The starting design was a 74-residue minibinder that laid its second and third helices against a site made mostly of strands and loops on a SPOR domain-containing protein from Brevundimonas.

Target: PAREPARTAARAPAGRWAVQVGAFRDEKVANDWLTELNRRFRTQFAAAERNVQTAGDWYRSRFTGLTETGAKSACEALAERRVTCMVIGPD

Starting design: QSLEELLKKYAKSPETYAQLQSMMPEFIKLFRRKRKRGKLSEAEKQFLRFLATAGISPKKAEEILKALKKEVNQ

Structure prediction before any mutation:
């Protein structure tokens, strides 16, 4: 059974929440924004994964792998510093 | 006026418009789900806060909210 894929890898989804912090026409800019915010908000994003999602002509800057509480508190912290942020839930 | 037209009209810059427009599909999904659960006010609060953070005045934000809700009902 060595080749059986972990298709049932629906293991504990501890971080199914995300936040979107920007959208850019240039992938490097989208990545640079994530790097900048990860540095400025280290506590909020320490456990997050950085993800640039392509959507049409846009590169969306997202932090993924967050808990619901983590995503909400991250967006609150960003809002205090005038950085747009939307909590994105699994549903 | 349509949601997209209002966003373009009221965004302070092309970059702000892009940020707003990119998130509208997610907000539409959020509104539809919260409406079904009788919690639409929670979605409205998040949306208005998002717009305020992007620099949209309260009066303009209410216009955008109305347009979003119209889109949600389609």
């Amino acid at each position: 059974p060595a080749r059986e894929p972990a298709r049932t890898a629906a293991r504990a989804p501890a971080g199914r929440w995300a936040v979107q912090v920007g959208a850019f026409r240039d992938e490097k800019v989208a990545n640079d924004w994530l790097t900048e915010l990860n540095r400025r908000f280290r506590t909020q994003f320490a456990a997050a994964e950085r993800n640039v999602q392509t959507a049409g002509d846009w590169y969306r800057s997202r932090f993924t792998g967050l808990t619901e509480t983590g995503a909400k508190s991250a967006c609150e912290a960003l809002a205090e510093r005038r950085v747009t942020c939307m909590v994105i839930g699994p549903d | 006026q349509s949601l997209e037209e209002l966003l373009k009209k009221y965004a302070k810059s092309p970059e702000t418009y892009a940020q707003l427009q990119s998130m509208m599909p997610e907000f539409i999904k959020l509104f539809r789900r919260k409406r079904k659960r009788g919690k639409l006010s929670e979605a409205e609060k998040q949306f208005l806060r998002f717009l305020a953070t992007a620099g949209i005045s309260p009066k303009k934000a209410e216009e955008i909210l109305k347009a979003l809700k119209k889109e949600v009902n389609q």

On the binder's second helix, A18 rested on target W58, Q19 and S22 made hydrogen bonds, and M23, E26 and F27 gathered around target M86. Binder E26 and R33 formed salt bridges to target R62 and D91, respectively. On the third helix, Q46 bonded to the backbone of target V87, while F50 and T53 covered the target's R82 to T84 stretch. All structures and effects on binding described here were computed, and none was measured in an experiment.

The first trial made the substitution F50Y, where the binder's phenylalanine had leaned on target T84. The variant was a better predicted binder and became the best design so far. Tyrosine kept T84 and also reached target C85 and M86. No hydrogen bond to the target appeared, so the benefit may have come from how the longer aromatic side chain fitted the surface.

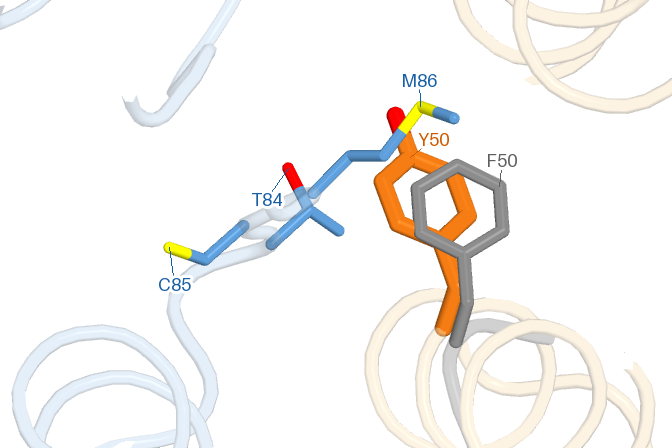
F50Y beside target T84, C85 and M86, with the old side chain in gray, the new one in orange and the target's residues in blue. Throughout, dashed lines are the polar contacts of just the one model drawn; the text counts only contacts that most of the models share.

Trial 2 introduced A18Y, replacing a binder alanine that lay against target W58. This was predicted to be tolerated, with no real gain, and was not kept. The ring met the same tryptophan and found no other partner, suggesting that extra bulk had little to offer there.

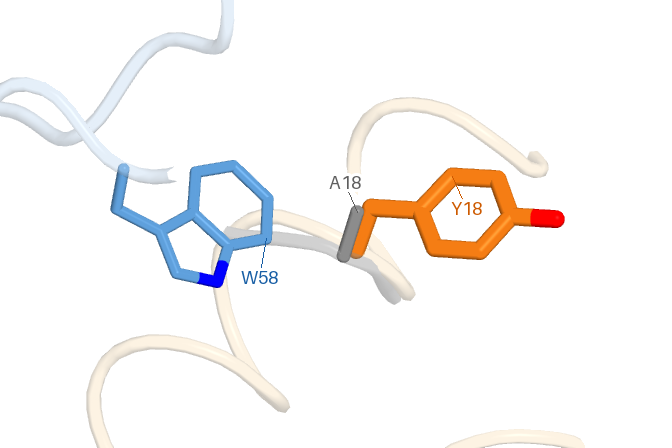
A18Y next to target W58.

Binder Q46, which touched target M86 and V87 and hydrogen-bonded to the V87 backbone, became isoleucine in trial 3. Q46I was predicted to be severely damaging, and the complex could no longer be modelled with confidence. An isoleucine side chain cannot form hydrogen bonds, so the likely cost was a polar anchor on the target's strand.

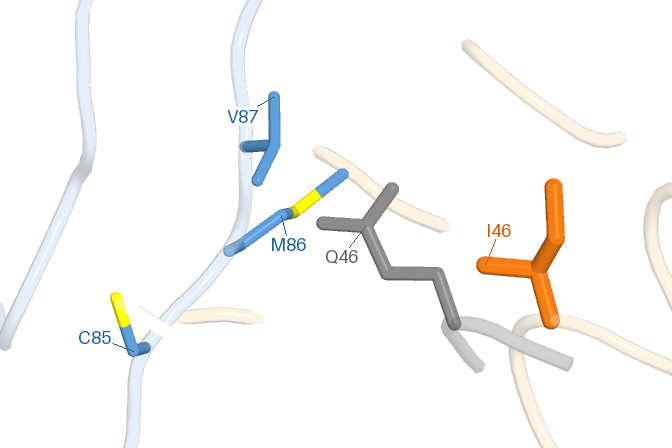
Q46I with target C85, M86 and V87.

Trial 4 combined Q46I with E26A. Besides that glutamine, it removed a binder glutamate that now paired with target R60 and R62 and touched M86. The variant underperformed badly in silico and had no reliable placement on the target. Losing the salt bridges could plausibly have hurt, but Q46I had done as much alone, so the alanine's share was unknown.

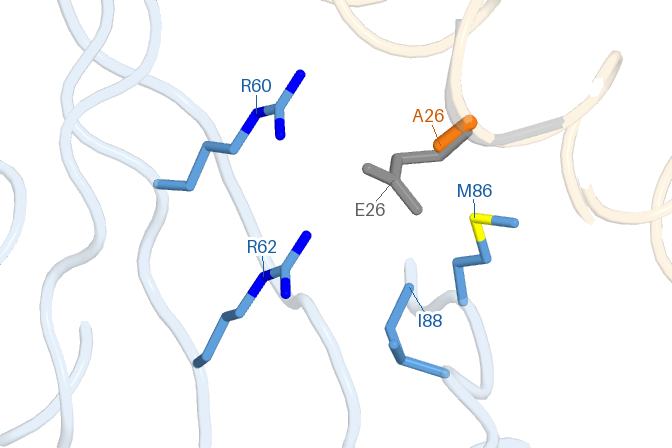
E26A, laid onto the earlier design's pose, with target R60, R62, M86 and I88.

In trial 5, E26D shortened that same acidic side chain, while T53V replaced a binder threonine lying on target R82, V83 and T84. Together they were predicted to boost binding greatly, and both were carried forward. Aspartate retained the salt bridges and the M86 contact and added a hydrogen bond to target Q20. Valine, with a methyl in place of threonine's hydroxyl, extended its packing to target A79. Binder A18 left target W58, and Y50 left M86. A better-placed carboxylate and a more hydrophobic patch were both reasonable explanations, though this trial could not separate them.

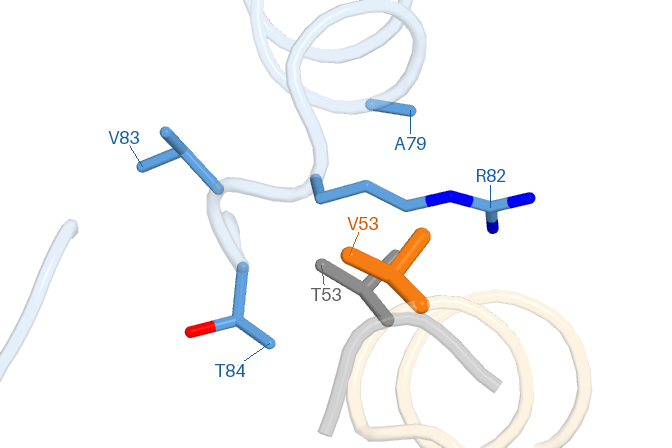
T53V among target A79, R82, V83 and T84.

Trial 6 reversed a charge with D26K, at the binder aspartate linking target Q20, R60, R62 and M86. The change was expected to hurt badly, and no trustworthy pose emerged. Lysine would have brought a positive charge up to the arginines, presumably turning attraction into repulsion.

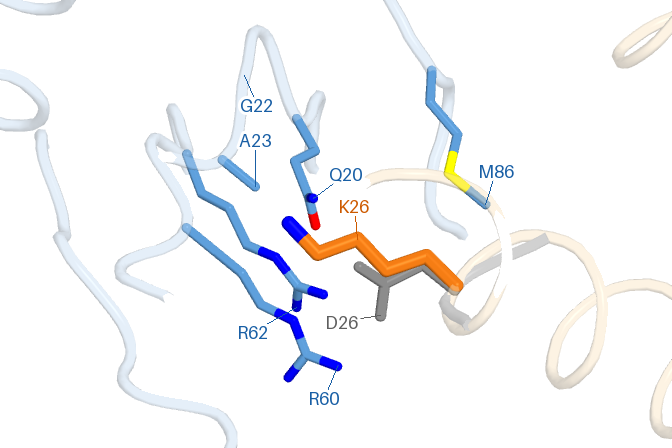
D26K, laid onto the earlier design's pose, with target Q20, G22, A23, R60, R62 and M86.

Next, trial 7 made Y50Q, at a binder tyrosine then resting on target T84 and C85. The result was a much poorer predicted binder. Glutamine still touched T84 and bonded to the C85 backbone. Elsewhere, binder Q19 gained a hydrogen bond to target A23 and binder R49 reached target A79, but binder L30 came off M86. The new bonds apparently could not replace the broad face of the ring.

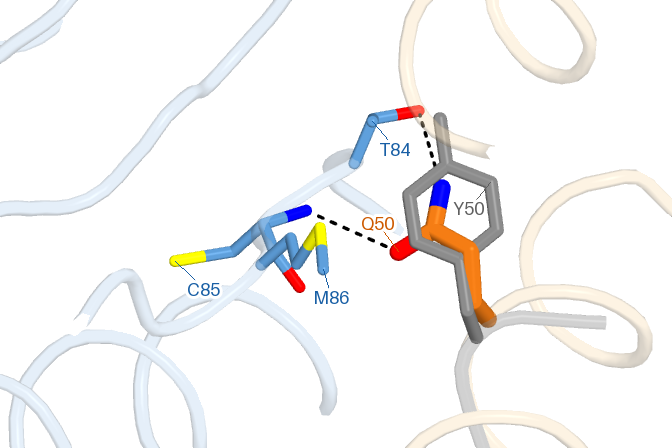
Y50Q beside target T84, C85 and M86.

Trial 8 restored two starting residues through D26E and Y50F, leaving V53 in place. The aspartate had engaged target Q20, R60, R62 and M86, and the tyrosine T84 and C85. This pair was predicted to diminish binding sharply. Glutamate held the salt bridges but missed Q20, and phenylalanine missed C85, while binder A18 returned to target W58. Either loss could have contributed, and valine at 53 was evidently not enough to sustain the predicted gains.

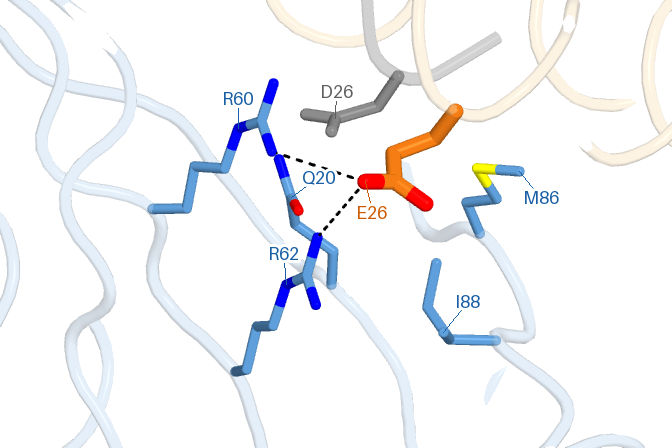
D26E with target Q20, R60, R62, M86 and I88.

M24A and A52S came together in trial 9. Binder M24 had no consistent contact with the target, and binder A52 only grazed target R82. The variant fell far behind the best design so far in silico. Neither new residue held a stable contact with the target, so the interface did not explain the drop. An effect on the binder's own helix packing was possible.

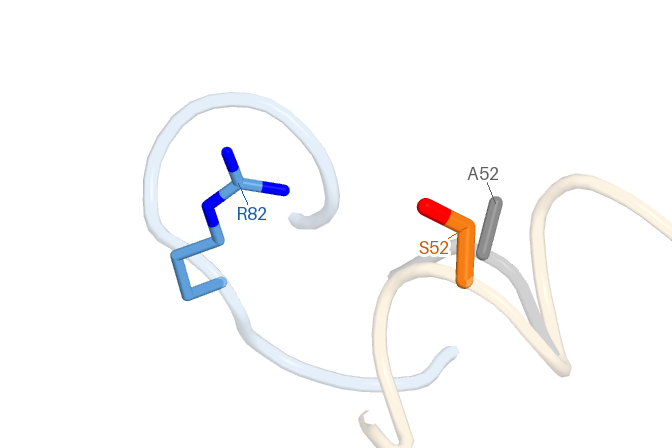
A52S near target R82.

Trial 10 put F27D at a binder phenylalanine that sat against target M86. It was predicted to be highly damaging, leaving the binder without a dependable pose. A small charged group is a poor partner for methionine, and it probably disrupted the hydrophobic cluster around that residue.

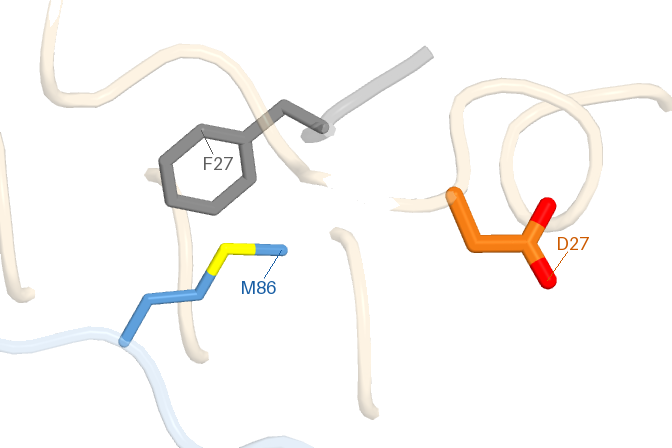
F27D, laid onto the earlier design's pose, with target M86.

For trial 11, M23L was paired with D26E. Binder M23 had touched target Q20, G22 and M86, and D26 had bonded to Q20 and both arginines beside M86. This made a poorer predicted binder. Leucine lost target G22, while glutamate lost Q20 and R60 and picked up I88. New contacts from binder A18 and Q19 did not compensate. Glutamate's failure to bond to Q20 again suggested that aspartate had the more suitable length, although leucine may have shared the blame.

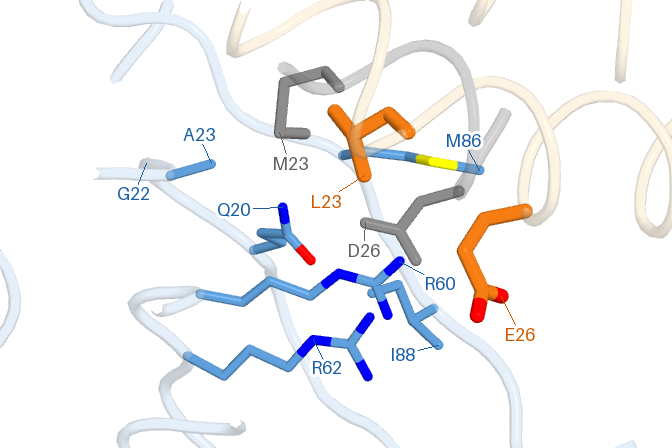
D26E and M23L with target Q20, G22, A23, R60, R62, M86 and I88.

Trial 12 made R37E, changing a binder arginine that just brushed target D91. The substitution was expected to hurt considerably. Glutamate found no lasting partner, though binder A18 regained target W58 and Y50 regained M86. Repulsion from the acidic D91 might have contributed, but so faint an original contact hardly accounted for the size of the effect.

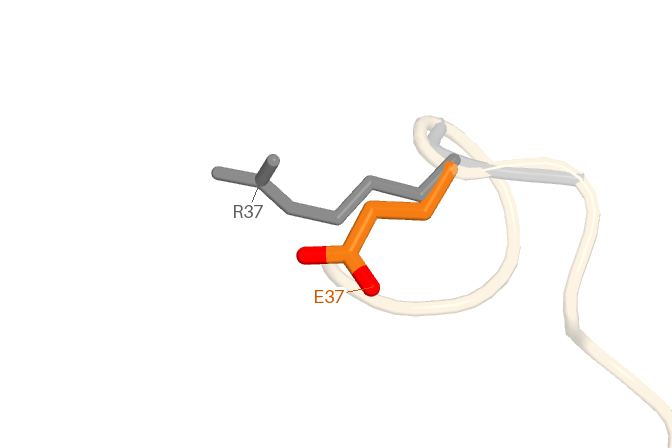
R37E, with the old binder laid onto the new pose and no target residue close enough to be drawn.

With Y50V, trial 13 returned to the binder tyrosine covering target T84 and C85. Predicted binding diminished steeply. Valine scarcely reached C85, and the binder shifted. Its M23, L30 and V53 lost target Q20, M86 and T84, respectively, while its A18 and Q19 gained contacts. The short side chain seemed unable to fill the space that had kept the helices seated.

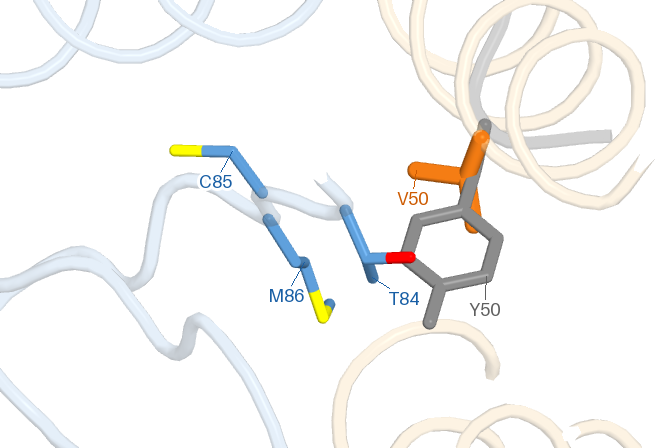
Y50V beside target T84, C85 and M86.

Trial 14 added a hydroxyl through F27Y, on the binder ring that met target M86. The variant underperformed by a wide margin in silico. Tyrosine stayed on M86, but binder Q46 lost its packing against target V87, and Y50 lost C85. As with aspartate, a polar group appeared unwelcome here, in this case perhaps because it nudged the neighbouring helix.

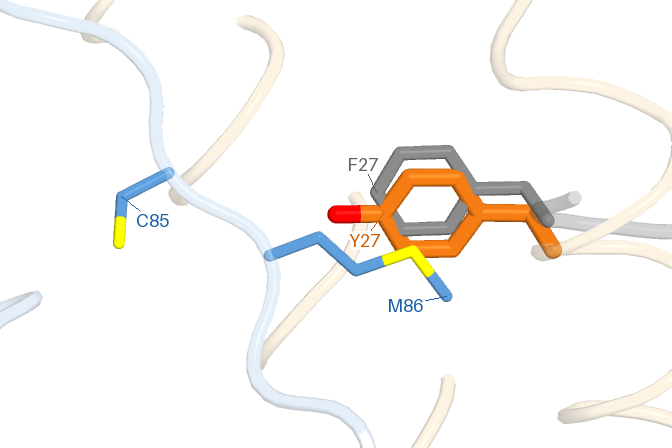
F27Y with target C85 and M86.

In trial 15, S22G removed a binder serine that bonded to the backbone of target A23 and packed against A23 and W58. This was predicted to be advantageous, and the variant became the best design so far. Glycine itself touched those residues only lightly. However, binder Q19 took up a hydrogen bond to the A23 backbone and a contact with target F24, and binder Q21 settled on target W58. Removing the side chain may have let its neighbours approach more closely.

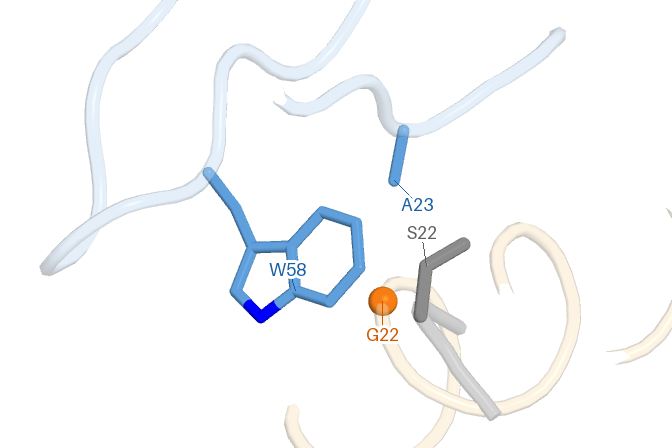
S22G near target A23 and W58.

Trial 16 applied R33G to the binder arginine that formed a salt bridge with target D91. It was predicted to be tolerated, with essentially no change, and was not retained. The bridge vanished, but so did a close approach between the positive charges of binder K29 and target R60. The two effects may have cancelled, or the bridge may simply have contributed little.

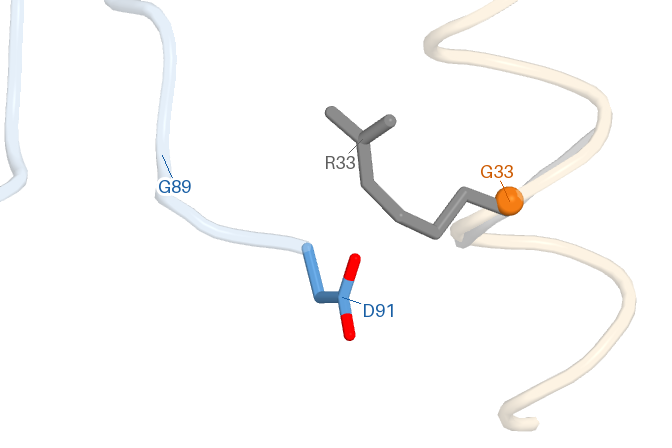
R33G with target G89 and D91.

Y50I, in trial 17, exchanged the binder tyrosine on target T84 and C85 for a branched aliphatic residue. It gave a far poorer predicted binder. Isoleucine touched C85 and M86 but left T84. Binder M23 moved from target Q20 and G22 to T84, binder D26 added packing on target R60, and binder Q19 lost its bond to target A23. Hydrophobicity alone seemed insufficient without tyrosine's shape and reach.

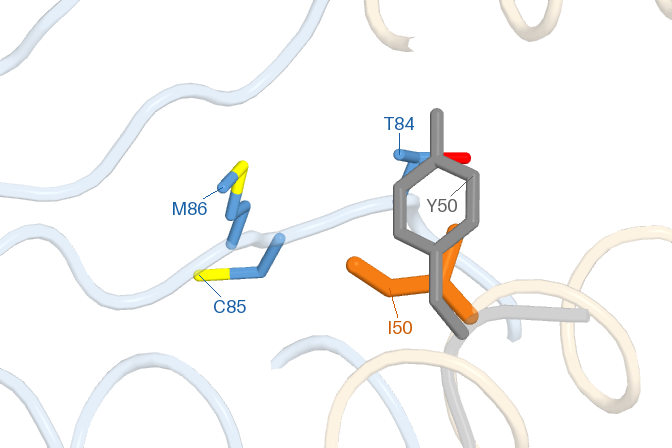
Y50I beside target T84, C85 and M86.

The best design overall was the one from trial 15, carrying S22G, E26D, F50Y and T53V. It was a far better predicted binder than the start, with a confidently modelled interface.

Final design: QSLEELLKKYAKSPETYAQLQGMMPDFIKLFRRKRKRGKLSEAEKQFLRYLAVAGISPKKAEEILKALKKEVNQ

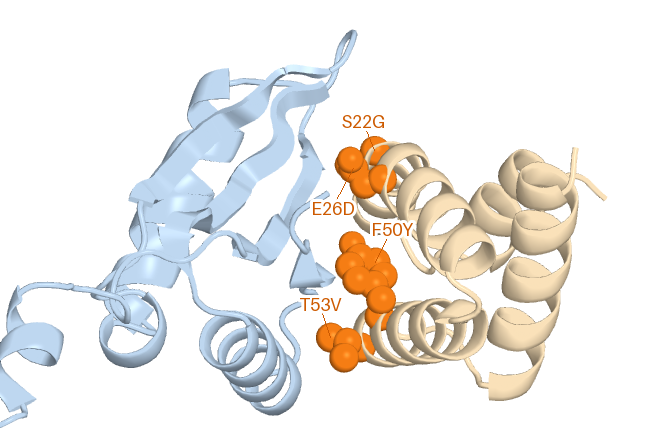
The whole final complex, with the target in pale blue, the binder in pale orange and the side chains that differ from the start as orange spheres.

For this target, the predictions favored a hydrophobic cluster around M86, flanked by well-placed polar groups. Binder M23, F27 and L30 supplied the cluster, and position 27 preferred phenylalanine to either polar replacement. Position 26 favored an acid facing target R60 and R62, apparently best as an aspartate that also bonded to target Q20. Position 46 favored glutamine, bonded to the target's V87 backbone. Tyrosine at 50, over target T84 and C85, beat every alternative tried. Valine at 53 fitted against target A79 and R82 to T84, though its benefit was never isolated. Glycine at 22 seemed to make room for binder Q19 and Q21, while positions 18 and 33 were permissive in the substitutions tried.

The predictions argued against a positive charge at binder position 26, polar groups at 27, an acid at 37, loss of the hydrogen-bonding side chain at 46 and smaller residues at 50. They also argued against combining M24A with A52S, even though those positions had little direct contact with the target.